User: The target is a TetR family transcriptional regulator from Actinomycetes, though the chain may be only one domain of it. The binder is a 63-residue minibinder.
Target: MDRDTVLATALRLLDEVGLDGLSMRRLADALDIKAPTLYWHFADKRALLDALSAEIAAAAMDPVEHPLPGQAWPEWLADRARAFRRGLLAHRDGARLHAGTVPRAGDTTSLQRLVEMMIADGLSQEDTLGTVLAVSRYTVGCVIEEQQATEPLPDADRHFEHGLRVLLLGAQQDSLS
Starting binder: MSKMTKEEVEELIKYASKKLKDDPDGQAFVDKVKKALKDGSSDFKTLAVIIYLILYWYARKAQ

Structure prediction before any mutation:
């Protein structure tokens, strides 16, 4: 039983029972293995959740790993936010899972390039950090609200795009100060 | 327009390494920043932002 098979099964199980229903025991049962065998792959549930969150993010962010030729950072950051939102929405409780986890060290090269472009365009360190955090928090917050709503939120896509535009316009205005 | 110095980045790296000493993934992040500083592959302001993001992520980490 390899790590990729465990993660794929955990992802399917997440969609079936949600984050609160996901457990090491339930995953071992779904894989038809003993629980100690699972801990050989993942030290604890936290390690599993971190790996699962990283898998979701990697799959979602692959198409936006690099800017398009000649793409400016605001448009690339917007594409990243859209891809990230799509990835979180693609899985039951995806935003909740992400909010409790950290990225793995190998997952930051693309983000480093984005930051380099923003600094090169004249944003201060403070404005760059604030913008990246604002867009990330906004995206996760929107998806949490959508995934916890008792009724589908009206015009959720349009409202997401509107707020994203406002944030990015604000960030660009700060770069001129 | 404040300037970020190499010495300031080195101090941030030392701080982050101490804060994350018990987290292998956190240390791996710090090691990548150390390498980028040594190689000259990223400007100092960029490295400072990355260090702050690392510290932010680990402060919010669920128990």
């Amino acid at each position: 039983m390899d790590r990729d098979t465990v993660l794929a099964t955990a992802l399917r199980l997440l969609d079936e029972v949600g984050l609160d229903g996901l457990s090491m025991r339930r995953l071992a049962d779904a894989l038809d293995i003993k629980a100690p065998t699972l801990y050989w792959h993942f030290a604890d549930k936290r390690a599993l959740l971190d790996a699962l969150s990283a898998e979701i993010a990697a799959a979602a962010m692959d198409p936006v790993e690099h800017p398009l030729p000649g793409q400016a950072w605001p448009e690339w950051l917007a594409d990243r936010a859209r891809a990230f939102r799509r990835g979180l929405l693609a899985h039951r409780d995806g935003a909740r899972l992400h909010a409790g986890t950290v990225p793995r060290a190998g997952d930051t090269t693309s983000l480093q390039r984005l930051v380099e472009m923003m600094i090169a365009d004249g944003l201060s360190q403070e404005d760059t950090l604030g913008t990246v955090l604002a867009v990330s928090r906004y995206t996760v917050g929107c998806v949490i609200e959508e995934q916890q709503a008792t009724e589908p939120l009206p015009d959720a896509d349009r409202h997401f795009e509107h707020g994203l535009r406002v944030l990015l316009l604000g960030a660009q205005q700060d770069s001129l100060s | 327009m404040s300037k970020m110095t190499k010495e300031e980045v080195e101090e941030l790296i030392k701080y982050a390494s101490k804060k994350l000493k018990d987290d292998p993934d956190g240390q791996a992040f710090v090691d990548k920043v150390k390498k980028a500083l040594k190689d000259g592959s990223s400007d100092f302001k960029t490295l400072a932002v990355i260090i702050y993001l690392i510290l932010y992520w680990y402060a919010r980490k669920a128990q």
What does the site look like?

Model: It combines a greasy helical surface with a polar loop. On the target, L111, V115, L129, V132 and L133 offer hydrophobic contact, with Q112, E116 and Q125 among them. The loop from T101 to T108 has exposed backbone, and the charged residues R46, D50 and R137 lie around the site. The binder sets its third helix, roughly residues 45 to 60, across the helical surface, while F29 on its second helix meets the loop. Structures and binding outcomes here all come from a structure prediction model, not from the bench, so real binding remains unknown.

User: Trial 1 makes two replacements in the starting design, K45L and R60E. Weaker or stronger: the binder with both?

Model: Much weaker, by prediction, so the starting design remains the current lead. Both positions are on the binder's third helix. L45 still rests against the target's Q125, as K45 did. R60 only grazes the target's H98, A99 and T101, whereas E60 forms a salt bridge with the target's R137. Elsewhere, the binder's F29 loses its contact with P103 and R104 in the target loop. That loss fits the result, but the contacts don't fully explain so large a drop.

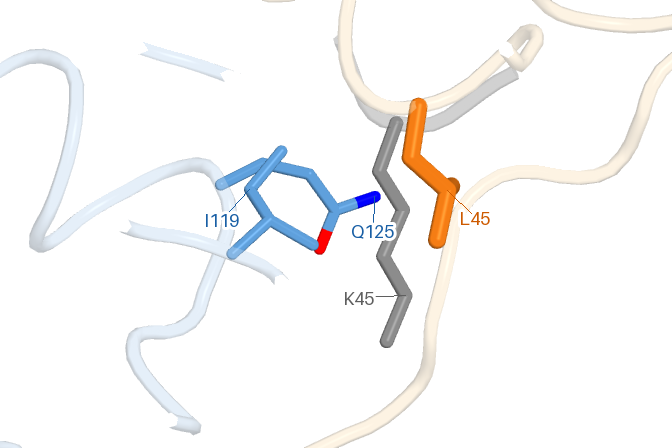
Binder replacement K45L near the target's I119 and Q125, with the old side chain in gray, the new one in orange and the target's residues in blue. These views use one predicted model apiece and draw its polar contacts as dashes; the text follows the consensus of the predictions, so the two can differ.

User: Trial 2 returns to the starting design and tries F29V with Y56A. Would that variant outcompete the current lead for the target?

Model: Plausibly not; the two look evenly matched in the prediction, and the lead stays. On helix 2, F29 lies against the target's P103, R104, A105 and T108, while the smaller V29 keeps only T108. On helix 3, Y56 contacts the target's L133 and R137 and hydrogen-bonds to R137; A56 keeps L133 alone. The binder's K32 gains a hydrogen bond to the target's T109, which may offset part of what is lost.

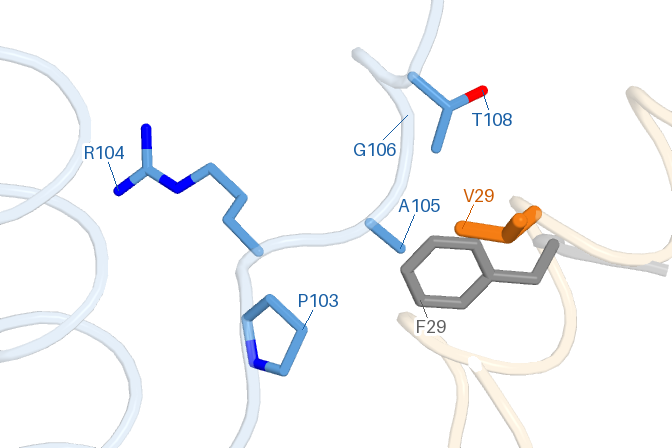
Binder replacement F29V beside the target loop residues P103, R104, A105, G106 and T108.

User: Trial 3 is R60Y and A62H. If both were made, would you call the result a stronger or weaker binder?

Model: Weaker, according to the model, and the lead is kept. Y60 has no lasting contact with the target. A62, in the binder's tail after helix 3, sits against the target's G100 and shares a backbone-to-backbone hydrogen bond with it. H62 gives up both and leans on the target's V102 instead. A likely reason is that the bulkier histidine doesn't fit where alanine sits, though R60Y may share the blame.

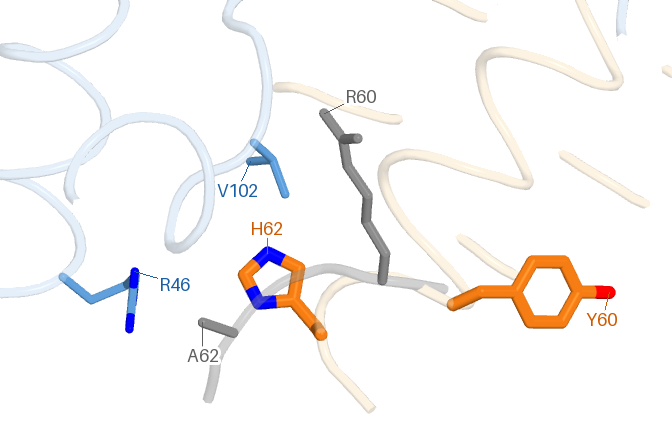
Binder replacements R60Y and A62H near the target's R46 and V102, with the old binder laid onto the new pose.

User: Trial 4 changes V49I and L53A, both on helix 3. Say we engineered them into the binder. Gain, loss, or no real change in binding?

Model: A large predicted loss, so the lead doesn't change. In the lead, V49 contacts the target's V115, Q125, T128 and L129, and L53 fills in against L111, L129, V132 and L133. The variant gives no pose reliable enough to read new contacts from. The contacts therefore can't say which replacement matters more, or why.

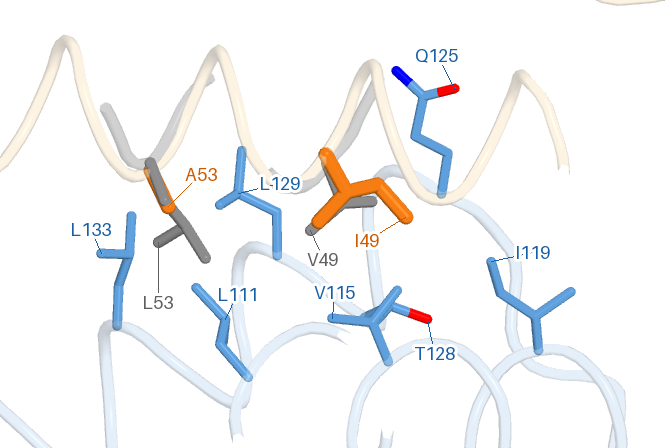
Binder replacements V49I and L53A among the target's L111, V115, I119, Q125, T128, L129 and L133.

User: Trial 5 is S42K with W57L. Would you expect them to loosen this binder's hold on the target?

Model: Yes, the predicted hold loosens, and the starting design still leads. S42, in the loop before helix 3, hydrogen-bonds to the target's E116; K42 makes no lasting contact, despite its opposite charge. W57 on helix 3 covers the target's P103 and L111, while L57 just brushes V102. Leucine probably offers too little surface to replace the broad aromatic ring, but the trial doesn't separate the two replacements.

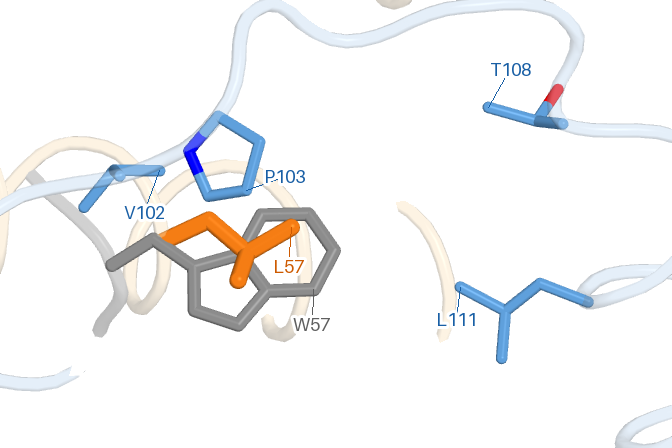
Binder replacement W57L near the target's V102, P103, T108 and L111.

User: Trial 6 takes the starting design and makes D23E and K61R. Would the variant be a stronger or a weaker candidate for binding the target?

Model: Stronger, it seems from the prediction, and it becomes the current lead. Position 23, in a loop, has no lasting target contact before or after. K61, just past helix 3, lies against the target's V102. R61 keeps that contact, adds a salt bridge with the target's D50, and rests on R46 despite their like charges. The neighboring R60 also gains a hydrogen bond to the backbone of H98. The new pairing with D50 is a plausible reason, though the replacements are tested only together.

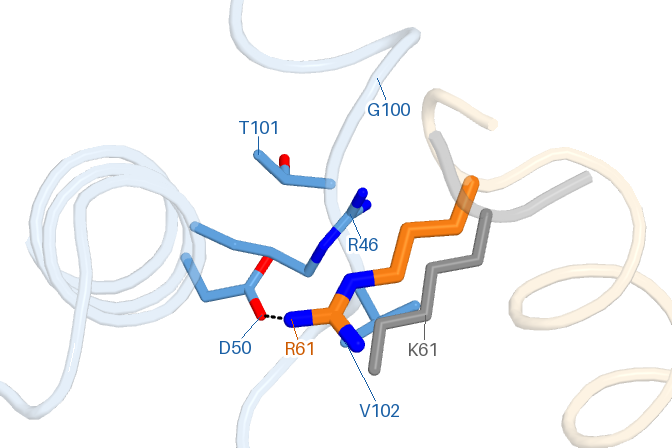
Binder replacement K61R near the target's R46, D50, G100, T101 and V102.

User: Trial 7 builds on that new lead with M1Y and Y56E. Weaker or stronger?

Model: Neither; the model puts it level with the lead, which stays in place. M1, at the start of the chain, touches the target's Q125, E126 and L129, and Y1 loses all three. On helix 3, E56 keeps Y56's contact with L133 and exchanges its hydrogen bond to R137 for a salt bridge. Binder residues E23 and D25 gain salt bridges with the target's R46 and R104. Against that, the backbones of M4 and K45 each lose a hydrogen bond to Q125, and W57 leaves T108. Gains and losses may roughly cancel.

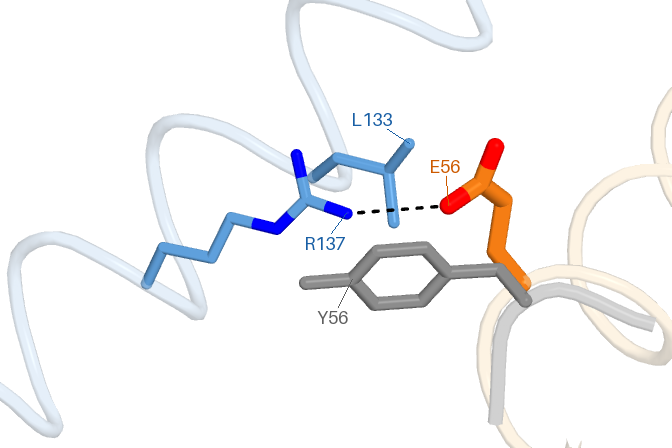
Binder replacement Y56E near the target's L133 and R137.

User: Trial 8 is I50L and Y58I on helix 3. Would this variant outcompete the current lead?

Model: No, plausibly it would lose, so the lead carries on. L50 keeps I50's contact with the target's Q112 but trades V115 for L111. I58 still touches V102, as Y58 does. Around them, D25 gains a salt bridge with the target's R104 and K32 a hydrogen bond to T108, while M1 loses Q125 and L129 and M4's backbone loses its hydrogen bond to Q125. With gains on one side and losses on the other, the contacts don't clearly explain the result.

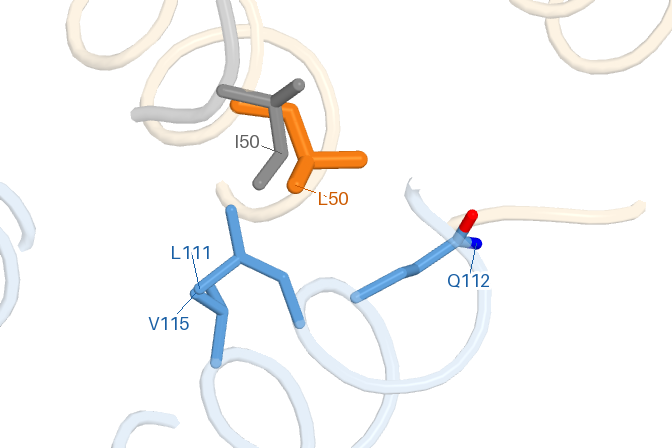
Binder replacement I50L near the target's L111, Q112 and V115.

User: Trial 9 is L47Y and R60T. If they were made, would you call the result a stronger or weaker binder?

Model: Much weaker, by prediction; the lead is unchanged. Y47 actually settles against the target's Q112, which L47 only skims. R60, however, hydrogen-bonds to H98 and to the backbone of H98 and T101, and T60 merely grazes A99. The binder's F29 also loses T108, and S42 loses its hydrogen bond to Q112. Threonine is shorter and uncharged, so it probably can't do arginine's work here, though L47Y may contribute.

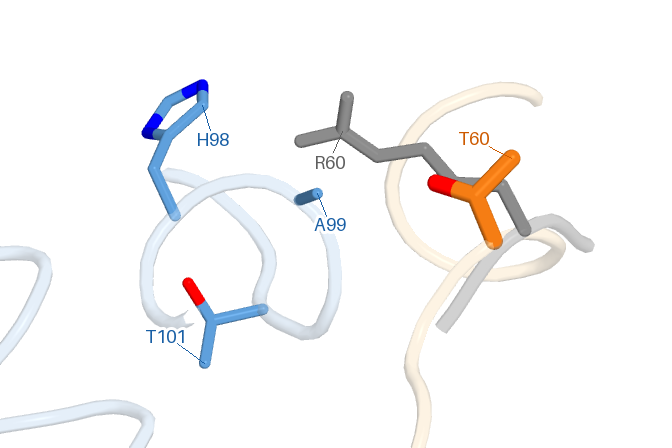
Binder replacement R60T near the target's H98, A99 and T101.

User: Trial 10 makes three replacements, F29N, S42I and Y58V. Gain, loss, or no real change?

Model: A large predicted loss, and the lead holds. F29 lies against the target's A105 and T108, S42 hydrogen-bonds to Q112 and E116, and Y58 covers V102. The variant has no trustworthy pose, so its contacts can't be compared. One plausible factor is that isoleucine's side chain can't make the hydrogen bonds that serine's does, but the three replacements can't be told apart.

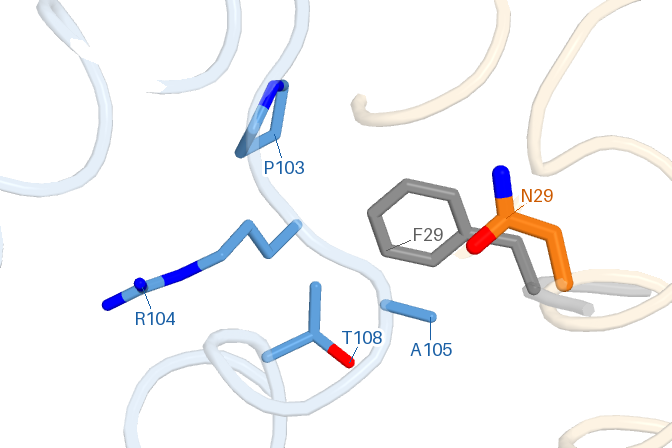
Binder replacement F29N near the target's P103, R104, A105 and T108, with the variant laid onto the earlier design's pose.

User: Trial 11 is I50M and L53T. Would you expect them to loosen the binder's hold?

Model: No, the predicted hold is about unchanged, and the lead stays. M50 keeps the target's Q112 and V115 and adds L111. T53 only skims L111 and L129, where L53 sits firmly against both, and against V132 and L133 too. M1 and the backbone of M4 also lose contacts around Q125. M50's longer reach may compensate for the smaller, more polar T53.

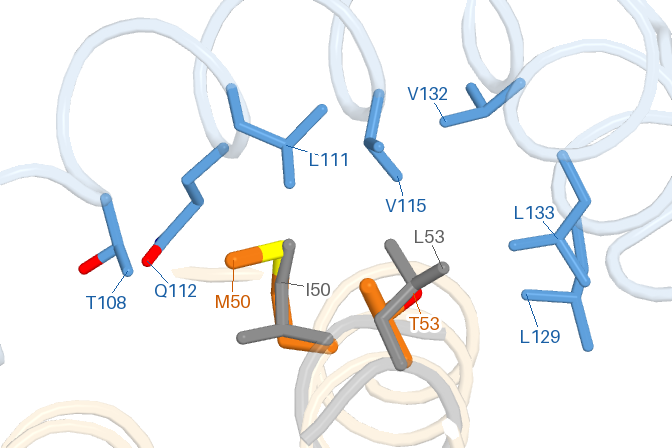
Binder replacements I50M and L53T near the target's T108, L111, Q112, V115, L129, V132 and L133.

User: Trial 12 is M1Y and R60S. Would the variant be a stronger or a weaker candidate?

Model: Much weaker, it seems from the model, so the lead survives. Y1 keeps only E126 of M1's three target contacts. S60 makes no lasting contact, which removes R60's hydrogen bonds to H98 and to the backbone of H98 and T101. K45 also leaves I119, and W57 leaves T108. M1Y came through trial 7 without a predicted drop, so suspicion falls on the loss of the long, charged arginine, without proving it.

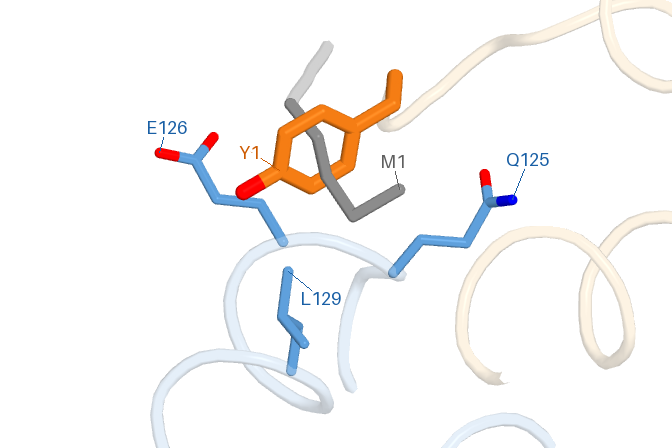
Binder replacement M1Y near the target's Q125, E126 and L129.

User: Trial 13 is K45V, T46E and I50L, all on helix 3. Weaker or stronger?

Model: Much weaker, in the prediction, and the lead remains. K45 touches the target's I119 and Q125, with a backbone hydrogen bond to Q125; T46 meets V115 and E116; I50 meets Q112 and V115. No dependable pose emerges for the variant. E46 would bring a negative charge toward the target's E116, a plausible source of repulsion, but the trial can't isolate it.

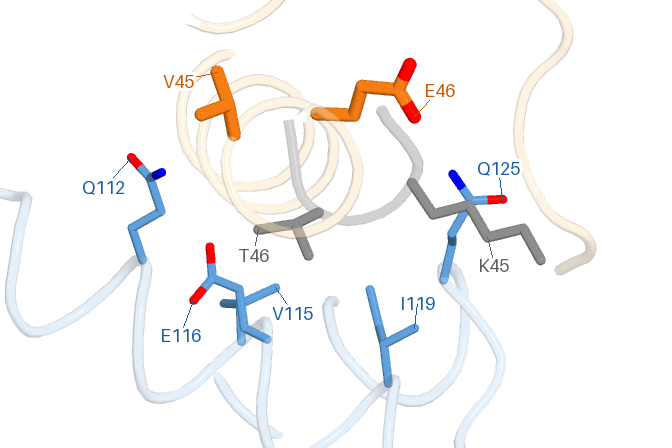
Binder replacements K45V and T46E near the target's Q112, V115, E116, I119 and Q125, with the variant laid onto the earlier design's pose.

User: Trial 14 is D25N, D31A and K32Q, all on helix 2. Would this variant outcompete the current lead?

Model: Yes, plausibly it would, and it takes over as the current lead. D25 and K32 only skim the target loop. N25 hydrogen-bonds to the backbone of P103 and A105, and Q32 to the backbone of A105, which it also rests against. Position 31 has no lasting contact either way. M1 loses Q125 and L129, while M4 and W57 gain contact with Q125 and V102. Neutral amides probably suit this exposed backbone, though the three replacements share the credit.

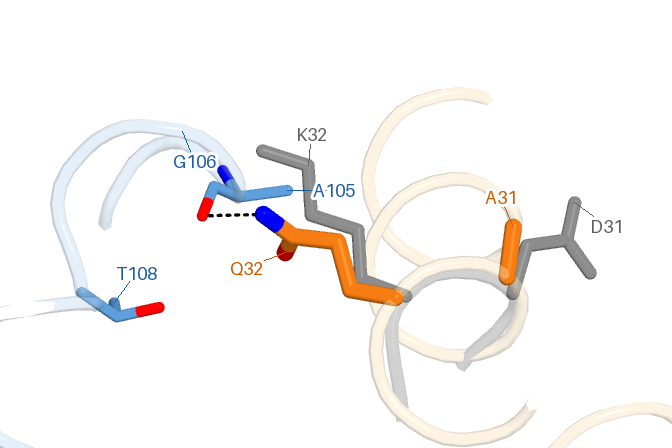
Binder replacements D31A and K32Q near the target's A105, G106 and T108.

User: Trial 15 adds R60G and A62N to that lead. If they were made, stronger or weaker?

Model: Weaker, by prediction, so the trial 14 design still leads. G60 has no side chain to replace R60's hydrogen bonds to H98 and the backbone of H98 and T101, or its contact with A99. N62 loses the backbone hydrogen bond with G100 and only brushes R46. W57 also leaves V102 and T108. Losing arginine's reach is a likely reason, with A62N possibly adding to it.

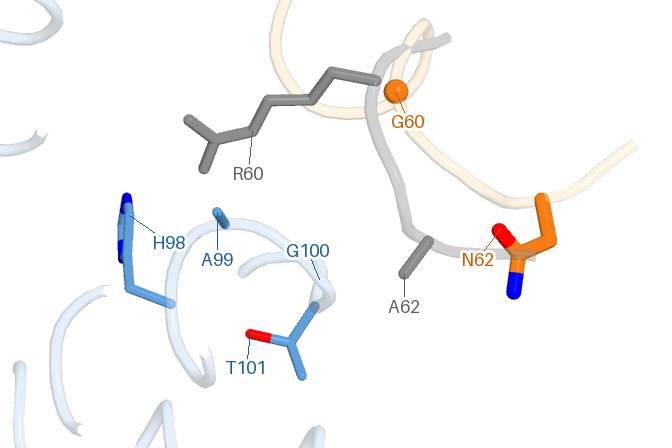
Binder replacements R60G and A62N near the target's H98, A99, G100 and T101.

User: Trial 16 is D43S and K45Q. Gain, loss, or no real change?

Model: A gain, the model predicts, and this variant becomes the current lead. D43, in the loop before helix 3, merely grazes the target's I119. S43 hydrogen-bonds to E116 through both its backbone and its side chain. Q45 keeps K45's contacts with I119 and Q125. N25 now hydrogen-bonds to the backbone of R104 and G106 instead of P103 and A105, and F29 leaves P103. Removing an acid near the acidic E116 probably helps, but K45Q comes with it.

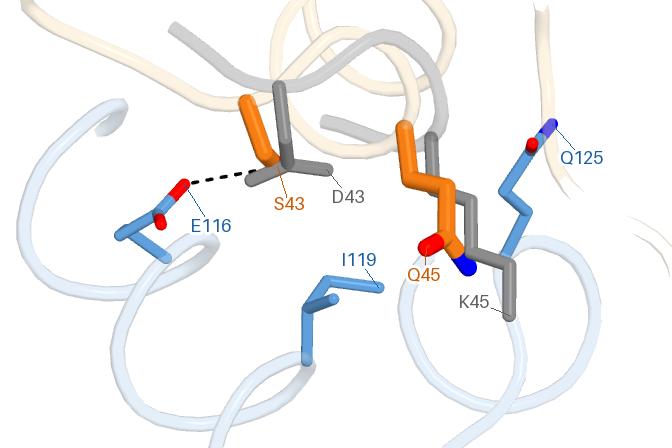
Binder replacements D43S and K45Q near the target's E116, I119 and Q125.

User: So which design finishes best?

Model: The trial 16 variant, predicted to bind far better than the starting design. It carries D23E, D25N, D31A, K32Q, D43S, K45Q and K61R.
Final binder: MSKMTKEEVEELIKYASKKLKDEPNGQAFVAQVKKALKDGSSSFQTLAVIIYLILYWYARRAQ

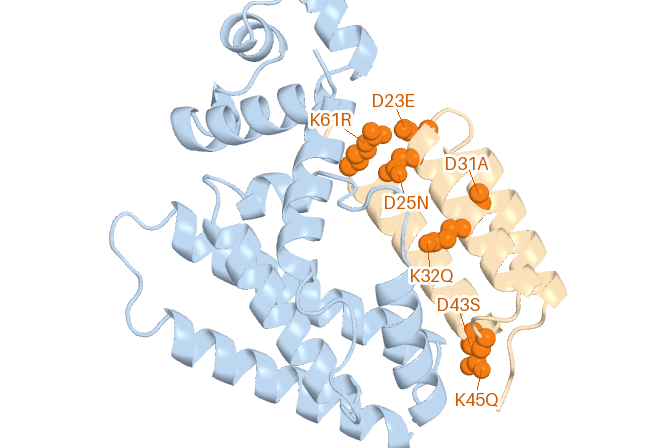
The whole final complex, with the target in pale blue, the binder in pale orange and the side chains that differ from the start as orange spheres.

User: What does this target want from a binder?

Model: The predictions favor a hydrophobic helix with polar contacts around it. Along that helix, V49, I50, L53 and W57 cover the target's greasy surface. W57 looks worth keeping large and aromatic, and I50 accepts methionine better than leucine in the combinations tried. L53 is less clear: alanine appears in a much weaker variant, threonine in a comparable one.

At the helix's end, the predictions favor arginine at 60, since all five replacements there appear in weaker variants, though always with a partner. They also favor arginine at 61, facing D50, and small A62 beside G100. Against the loop, neutral amides at 25 and 32 look suitable. Position 29 tolerates valine alongside Y56A, while asparagine appears only in a failing combination.

Near E116, small neutral side chains look best: serine at 42 and 43, threonine at 46. At 45, glutamine appears in a stronger variant, leucine and valine only in much weaker ones. Position 56 seems forgiving, as alanine and glutamate both hold level. The things to avoid, as far as these predictions go, are extra acids facing E116, a shortened side chain at 60, and bulk or polarity at 62.